Engineer: The target is a ubiquitin-like domain-containing protein from Drosophila gunungcola: MAHQSKILWLFSEDGPHLQYHVIIDEPMAAYLKDKYAEAIGVSPSSLILVFDGKPIQDQDTFDSLAMDDDDIIDVLVS

The starting minibinder is: DEAELALRGARGRVSREELDAIIRRIRGIMNARFREVEALAPSRDPEVLRKARRKLSQLRKRRFMLAQVDNPLAREVIREQDVVIEYLARRLAQ

The two are predicted to dock like this:
């Protein structure tokens, strides 16, 4: 079957609220960190992505976290 | 196209029409999530209730996002959604 994509929102308390497309069965953390870090001018390594109160791991996908369309991922900047 | 959420962008400007359209889309998302939480709330299965509380937390996050926008439609949606969120919180506390 064709791979589905969904929109997620990344949100940092003092930063921009941005949306990104992810493929629902592919790891997404590295991609999302790269995109958000580029947008706010920091290193991706300074970001922690949090969903449902837990840090997103490198292998996590939209499907593995049981996310809904347009769910928000919190971004912590160190 | 990141609409960067026209609500707060690092770079973008968005016309009033574009911002209103985004807010209407967010209203639709929130209304759908309300119905999902409402449907899950009667369950006695702890795992189902955990999912319902997660969806309610997402509604609160969207309400917070809208509160950062100086826009009459956003304020209208917040007023609507505060009623719904309070109702759902009470349902899930039972």
């Amino acid at each position: 079957m064709a791979h589905q994509s969904k929109i997620l929102w990344l949100f940092s308390e003092d930063g921009p609220h941005l949306q990104y497309h992810v493929i629902i069965d592919e790891p997404m953390a590295a991609y999302l960190k790269d995109k958000y870090a580029e947008a706010i001018g920091v290193s991706p390594s300074s970001l922690i992505l949090v969903f449902d109160g837990k840090p997103i791991q490198d292998q996590d996908t939209f499907d593995s976290l049981a996310m809904d369309d347009d769910d928000i991922i919190d971004v912590l900047v160190s | 196209d990141e609409a960067e959420l026209a609500l707060r962008g690092a770079r973008g400007r968005v016309s009033r029409e574009e911002l209103d359209a985004i807010i209407r889309r967010i209203r639709g998302i929130m209304n759908a999530r309300f119905r999902e939480v409402e449907a899950l709330a009667p369950s006695r299965d702890p795992e189902v209730l955990r999912k319902a509380r997660r969806k309610l937390s997402q509604l609160r996050k969207r309400r917070f996002m809208l509160a950062q926008v100086d826009n009459p439609l956003a304020r209208e949606v917040i007023r609507e959604q505060d009623v719904v969120i309070e109702y759902l919180a009470r349902r899930l506390a039972q």

Analyst: All structures and binding changes here come from a model's assessment of each variant's interface, so they are computed rather than measured.

Engineer: What does p.Arg33Glu/p.Lys61Glu do, in the binder's first and second helices?

Analyst: It gives a large predicted loss, with no reliable placement on the target. Binder Arg33 and Lys61 originally form salt bridges with target Asp68 and Asp74, so the glutamates probably replace attraction with repulsion.

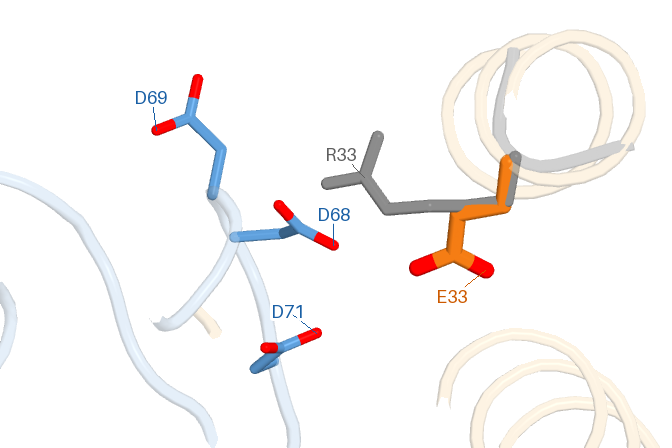
p.Arg33Glu laid onto the earlier pose near target Asp68, Asp69 and Asp71, with the old side chain gray, the new one orange and target residues blue. Here and below, any dashes link polar atoms that lie close in one sampled model; the description keeps to bonds found in a majority of the models.

Engineer: And p.Gln58Asn/p.Lys61Glu, both in the second helix?

Analyst: That is predicted to diminish binding sharply, leaving the pose uncertain. The original Gln58 hydrogen-bonds to target Ile72's backbone, which asparagine may not reach. Both steps share binder Glu61, but neither isolates it.

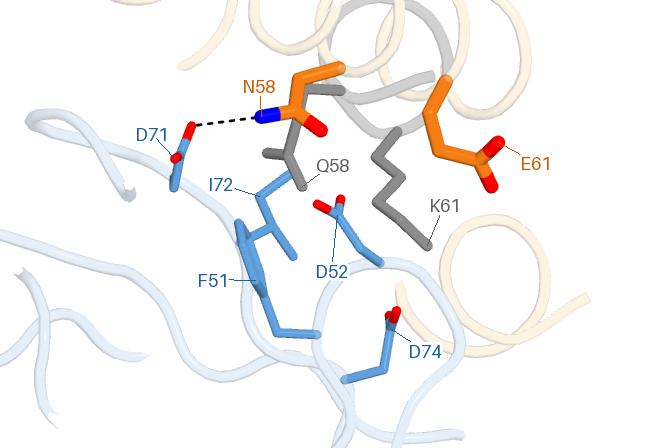
p.Gln58Asn/p.Lys61Glu with target Asp71, Ile72 and Asp74.

Engineer: What about p.Ile29Thr/p.Arg62Phe, one in each of those helices?

Analyst: A predicted gain, and the pair becomes the running best. Binder Thr29 keeps isoleucine's contact with target Asp70 and adds a hydrogen bond. Binder Phe62 gives up arginine's bond to that residue's backbone but rests against target Trp9 as well as Ile72. A hydroxyl beside an acid and a ring on a hydrophobic patch could each contribute.

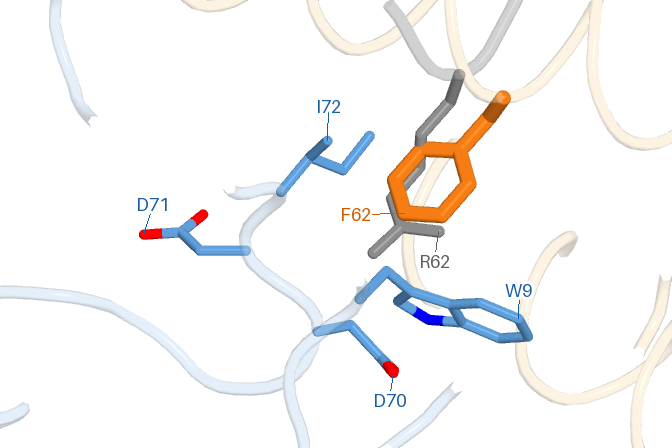
p.Arg62Phe with target Trp9, Asp70, Asp71 and Ile72.

Engineer: On that design, how does p.Leu7Ile/p.Gln58Gly fare?

Analyst: It is predicted to diminish binding. In the binder's N-terminal loop, Leu7 touches target Trp9 and makes a backbone hydrogen bond with target His17, whereas isoleucine only grazes that histidine. Glycine removes Gln58's hydrogen bond to target Asp71 and may also loosen the helix.

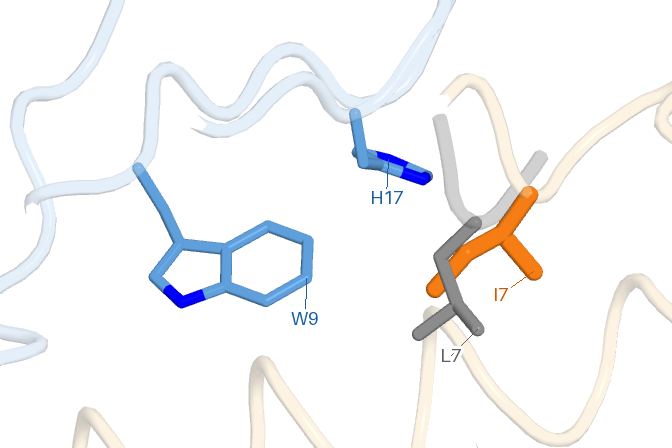
p.Leu7Ile with target Trp9 and His17.

Engineer: What happens with p.Glu4Gln/p.Met65Arg, in the loop and second helix?

Analyst: The predicted loss is large. Binder Met65 lies against target Trp9, Phe11 and His17, and arginine retains only the histidine. A charge probably suits this aromatic patch poorly. Binder position 4 makes little contact either way, though its share can't be separated.

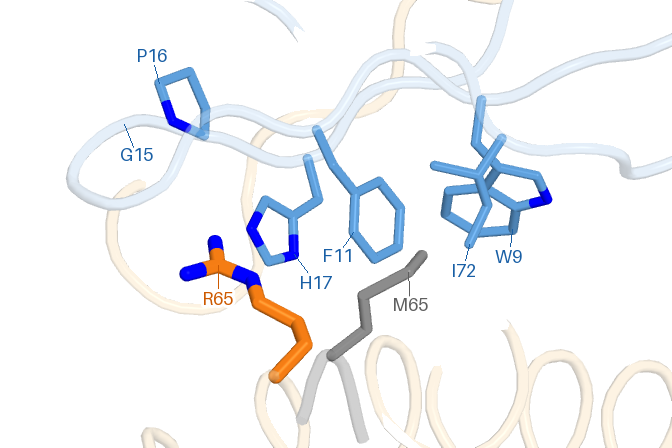
p.Met65Arg with target Trp9, Phe11, His17 and Ile72.

Engineer: And the helical pair p.Glu38Leu/p.Phe62Tyr?

Analyst: Predicted binding falls steeply, and no dependable pose emerges. Tyrosine's hydroxyl may be hard to accommodate where binder Phe62 meets target Trp9 and Ile72. Binder Glu38 has no lasting target contact, but replacing it could affect the fold.

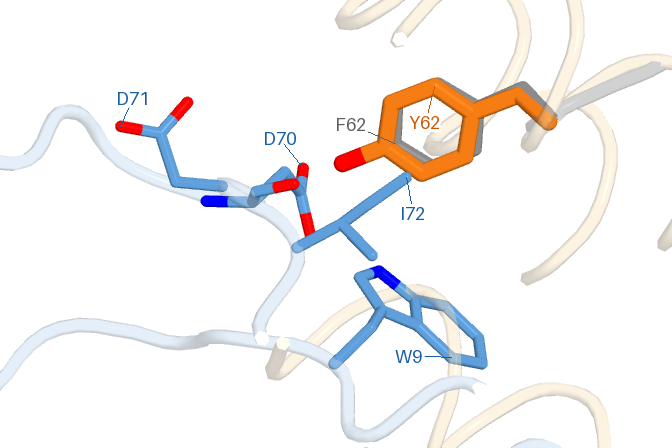
p.Phe62Tyr laid onto the earlier pose near target Trp9 and Ile72.

Engineer: What does p.Arg8His do alone, in the loop?

Analyst: Predicted binding is essentially unchanged, so the running best stays. Both side chains merely brush the target around Pro16. Binder residues 3 to 5 gain contacts while Leu7 loses its backbone bond, which may even out.

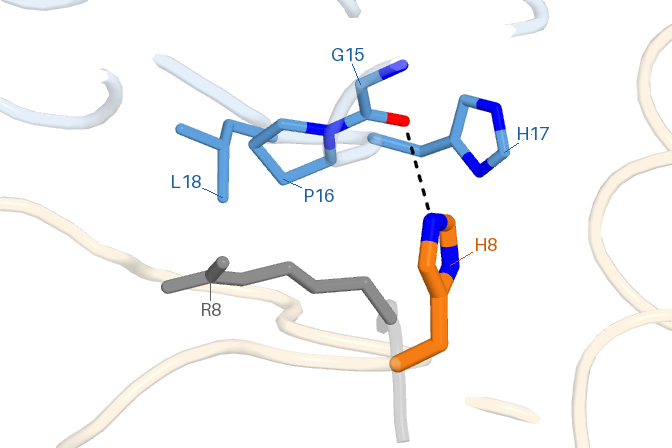
p.Arg8His with target Gly15, Pro16 and His17.

Engineer: And p.Gln58Glu?

Analyst: This mutation brings a large predicted loss, with no trustworthy pose. Binder Gln58 hydrogen-bonds to target Asp71. Glutamate is nearly the same shape, but it cannot donate that bond and would likely repel the aspartate.

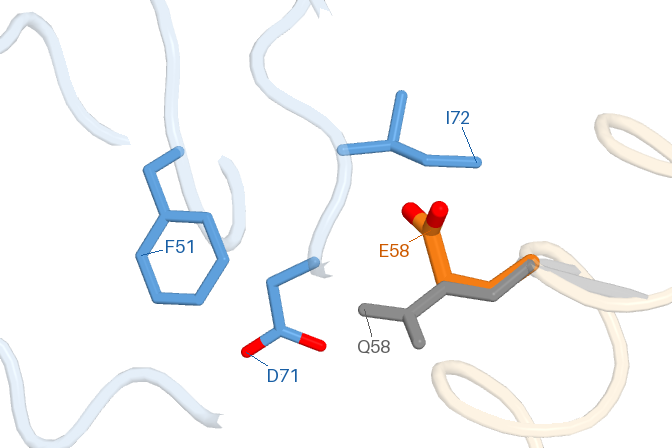
p.Gln58Glu laid onto the earlier pose near target Phe51, Asp71 and Ile72.

Engineer: How about p.Arg8Glu/p.Lys61Tyr?

Analyst: It is predicted to diminish binding greatly, and the placement is unresolved. Binder Lys61 lays its carbon chain against target Phe11 and Ile72 while its charge pairs with Asp74. Tyrosine cannot make that salt bridge, a plausible cause, although binder Glu8 may contribute.

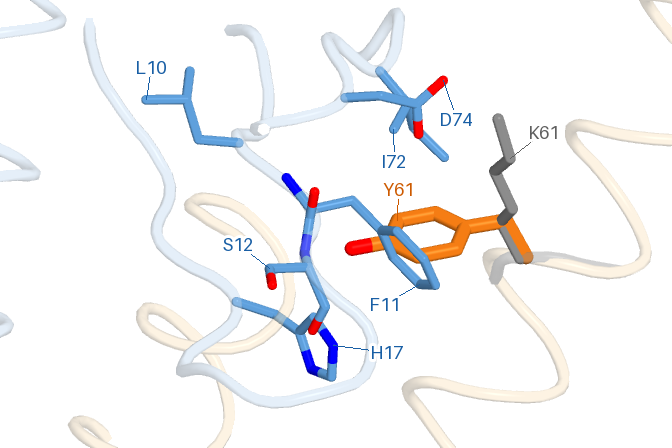
p.Lys61Tyr laid onto the earlier pose near target Phe11, Ile72 and Asp74.

Engineer: What comes of p.Arg33Lys?

Analyst: It is predicted to boost binding and joins the running best. Lysine keeps the salt bridge to target Asp71, shifts a backbone hydrogen bond from target Asp69 to Asp70, and nestles against Asp70. Binder Lys51 and Lys55 gain salt bridges with target Asp68 and Asp71, though binder Arg25 loses its own. The slimmer cation may fit this acidic loop better.

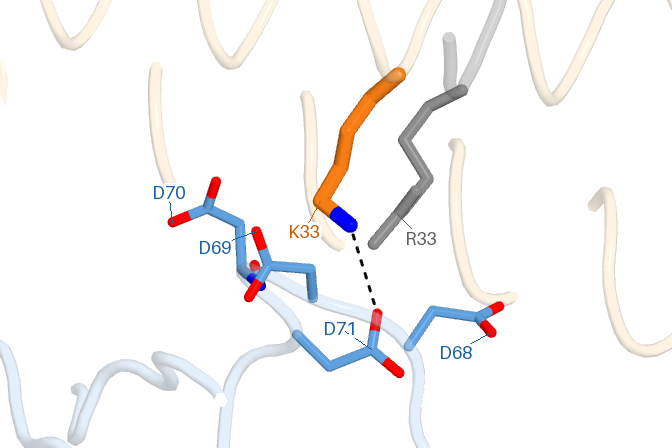
p.Arg33Lys with target Asp68, Asp69, Asp70 and Asp71.

Engineer: With Lys33 in the binder, what about p.Gln58Asn alone?

Analyst: That is a predicted loss. Asparagine keeps the hydrogen bond to target Asp71 but no longer packs against it, and binder Lys55 loses its salt bridge there. Glutamine's extra carbon seems to matter.

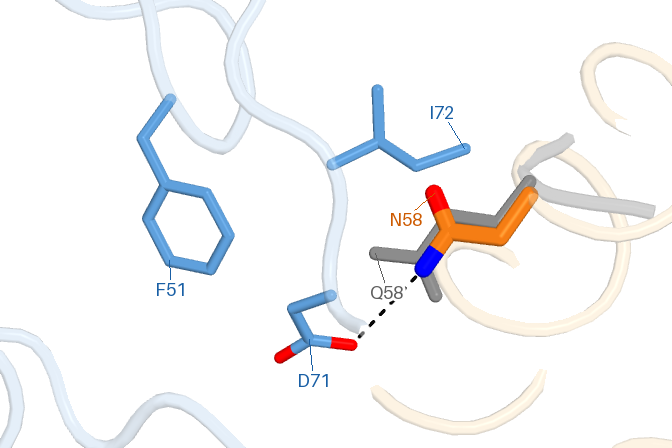
p.Gln58Asn with target Phe51, Asp71 and Ile72.

Engineer: And p.Leu5Gln/p.Thr29Asn, in the loop and first helix?

Analyst: Together they are predicted to diminish binding substantially. Binder Gln5 loses leucine's light contact with target residues 17 to 19. Binder Asn29 still touches target Asp70, but binder Lys33 no longer does. These modest changes don't fully explain the drop.

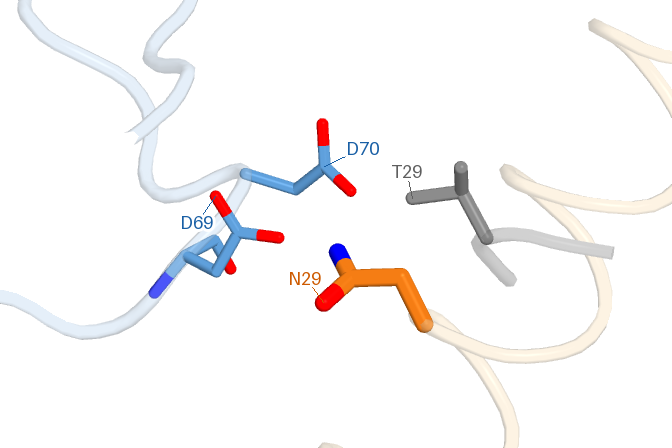
p.Thr29Asn with target Asp69 and Asp70.

Engineer: What about p.Glu4Ile/p.Arg25Tyr, in the same two regions?

Analyst: The result is a predicted gain, and both enter the running best. Where glutamate hardly reached the target, binder Ile4 forms a backbone hydrogen bond with target Gln19 and leans on His21. Binder Tyr25 keeps arginine's hydrogen bond to target Gln19, adds one to Asp70, and packs against Trp9 and Asp70. Its ring and hydroxyl appear to suit this boundary between aromatic and polar surfaces.

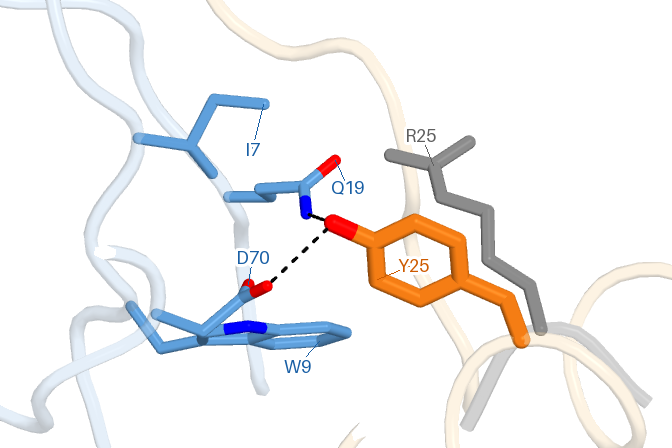
p.Arg25Tyr with target Ile7, Trp9, Gln19 and Asp70.

Engineer: From there, what does p.Tyr25Arg/p.Gln58Asn do?

Analyst: It produces a large predicted loss. Binder Arg25 only skims target Gln19, forfeiting tyrosine's contacts, and binder Asn58 again stops packing against target Asp71. The drop exceeds the earlier one for asparagine alone, suggesting both matter.

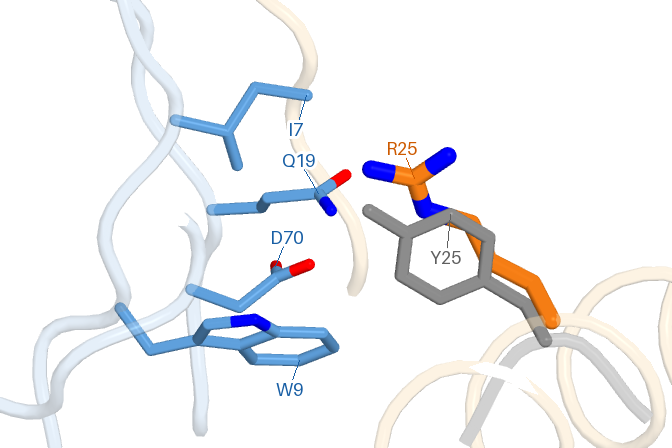
p.Tyr25Arg with target Trp9, Gln19 and Asp70.

Engineer: And p.Asp1Glu/p.Tyr25Arg?

Analyst: This pair is predicted to diminish binding. Binder Arg25 again lacks tyrosine's hold on target Trp9 and Asp70. The binder's first residue just trades faint contact with target His21 for faint contact with Tyr31, so the arginine is the likelier cause.

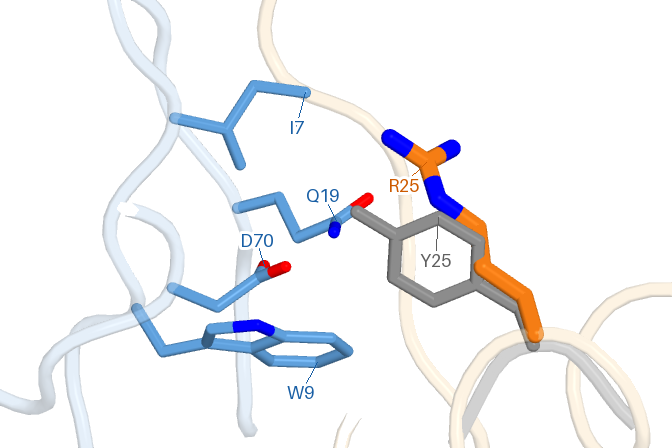
p.Tyr25Arg with target Ile7, Trp9, Gln19 and Asp70.

Engineer: How does p.Glu2Gln/p.Gln58Asn compare?

Analyst: It shows a predicted loss. Binder Glu2 sits against target Tyr20 and forms a salt bridge with Lys35, which neutral glutamine gives up. Binder Asn58 again packs less, and since it was costly alone, the effect at position 2 is unclear.

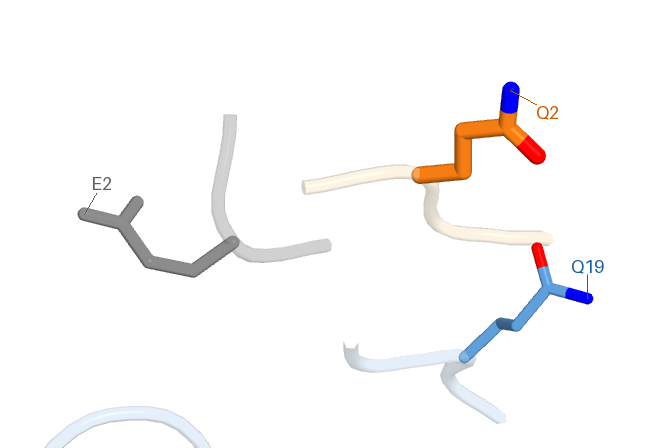
p.Glu2Gln near target Gln19, with the old binder laid onto the new pose.

Engineer: What about p.Asp1Glu by itself?

Analyst: There is no appreciable predicted change, and it isn't kept. Binder Glu1 exchanges a glancing contact with target His21 for a backbone hydrogen bond to Tyr31, perhaps worth little at a mobile chain end. This supports attributing the loss from p.Asp1Glu/p.Tyr25Arg to the arginine.

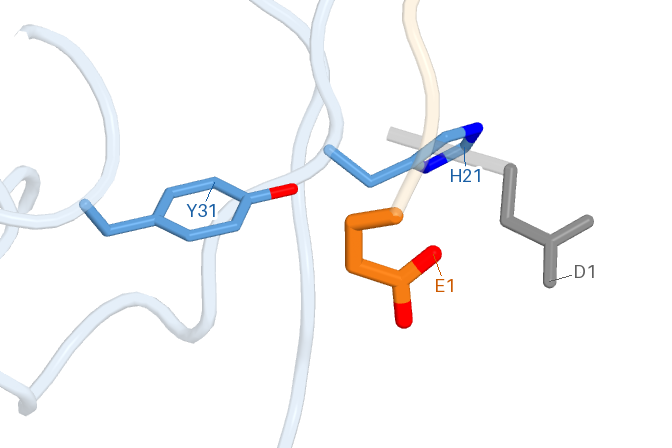
p.Asp1Glu near target His21 and Tyr31, with the old binder laid onto the new pose.

Engineer: And p.Lys33Leu/p.Lys61Arg?

Analyst: The predicted loss is large, with no convincing pose. Leucine cannot make binder Lys33's salt bridge to target Asp71. Binder Arg61 preserves the charge, but its broader tip may fit poorly beside target Phe11, Ile72 and Asp74. Either could be responsible.

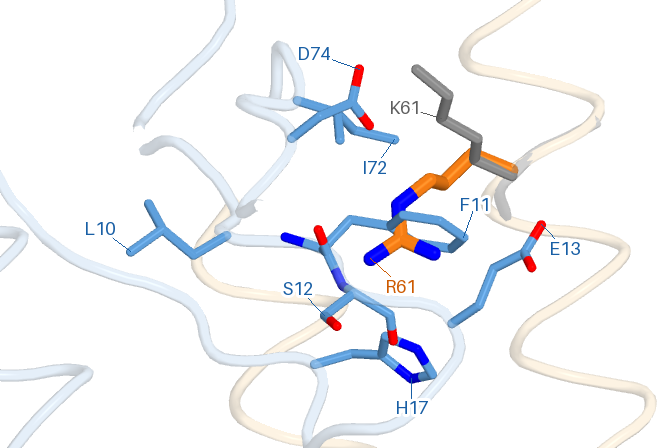
p.Lys61Arg laid onto the earlier pose near target Phe11, Ile72 and Asp74.

Engineer: Which design comes out best overall?

Analyst: The one carrying p.Glu4Ile/p.Arg25Tyr/p.Ile29Thr/p.Arg33Lys/p.Arg62Phe, with a large predicted gain over the start and a confidently modelled interface.

Its sequence is: DEAILALRGARGRVSREELDAIIRYIRGTMNAKFREVEALAPSRDPEVLRKARRKLSQLRKFRFMLAQVDNPLAREVIREQDVVIEYLARRLAQ

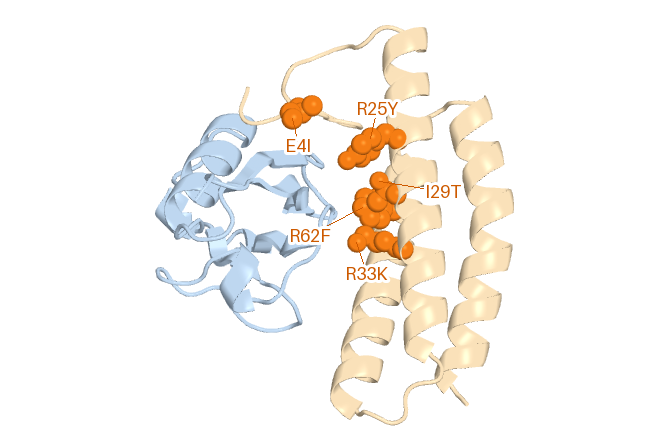
The whole final complex, with the target pale blue, the binder pale orange and side chains that differ from the start as orange spheres.

Engineer: What does this target want from a binder?

Analyst: The predictions favor nonpolar cover for target Trp9, Phe11 and Ile72, supplied by binder Phe62 and Met65, with Tyr25 linking Trp9 to target Gln19 and Asp70. Around the target's acidic loop, Asp68 to Asp71, they favor positive charges and hydrogen-bond donors, especially lysine at binder position 33 and glutamine at 58, with Thr29 alongside. Binder Lys61 pairs with target Asp74, and binder Ile4 and Leu5 make backbone bonds with target Gln19. Positions 1 and 8 tolerate the single swaps tried.

They disfavor an acidic or shorter side chain at binder position 58, and probably arginine at 25. Replacing Lys61, removing the positive charge at 33, or putting tyrosine at 62 or arginine at 65 also looks best avoided, though each appears only alongside another mutation.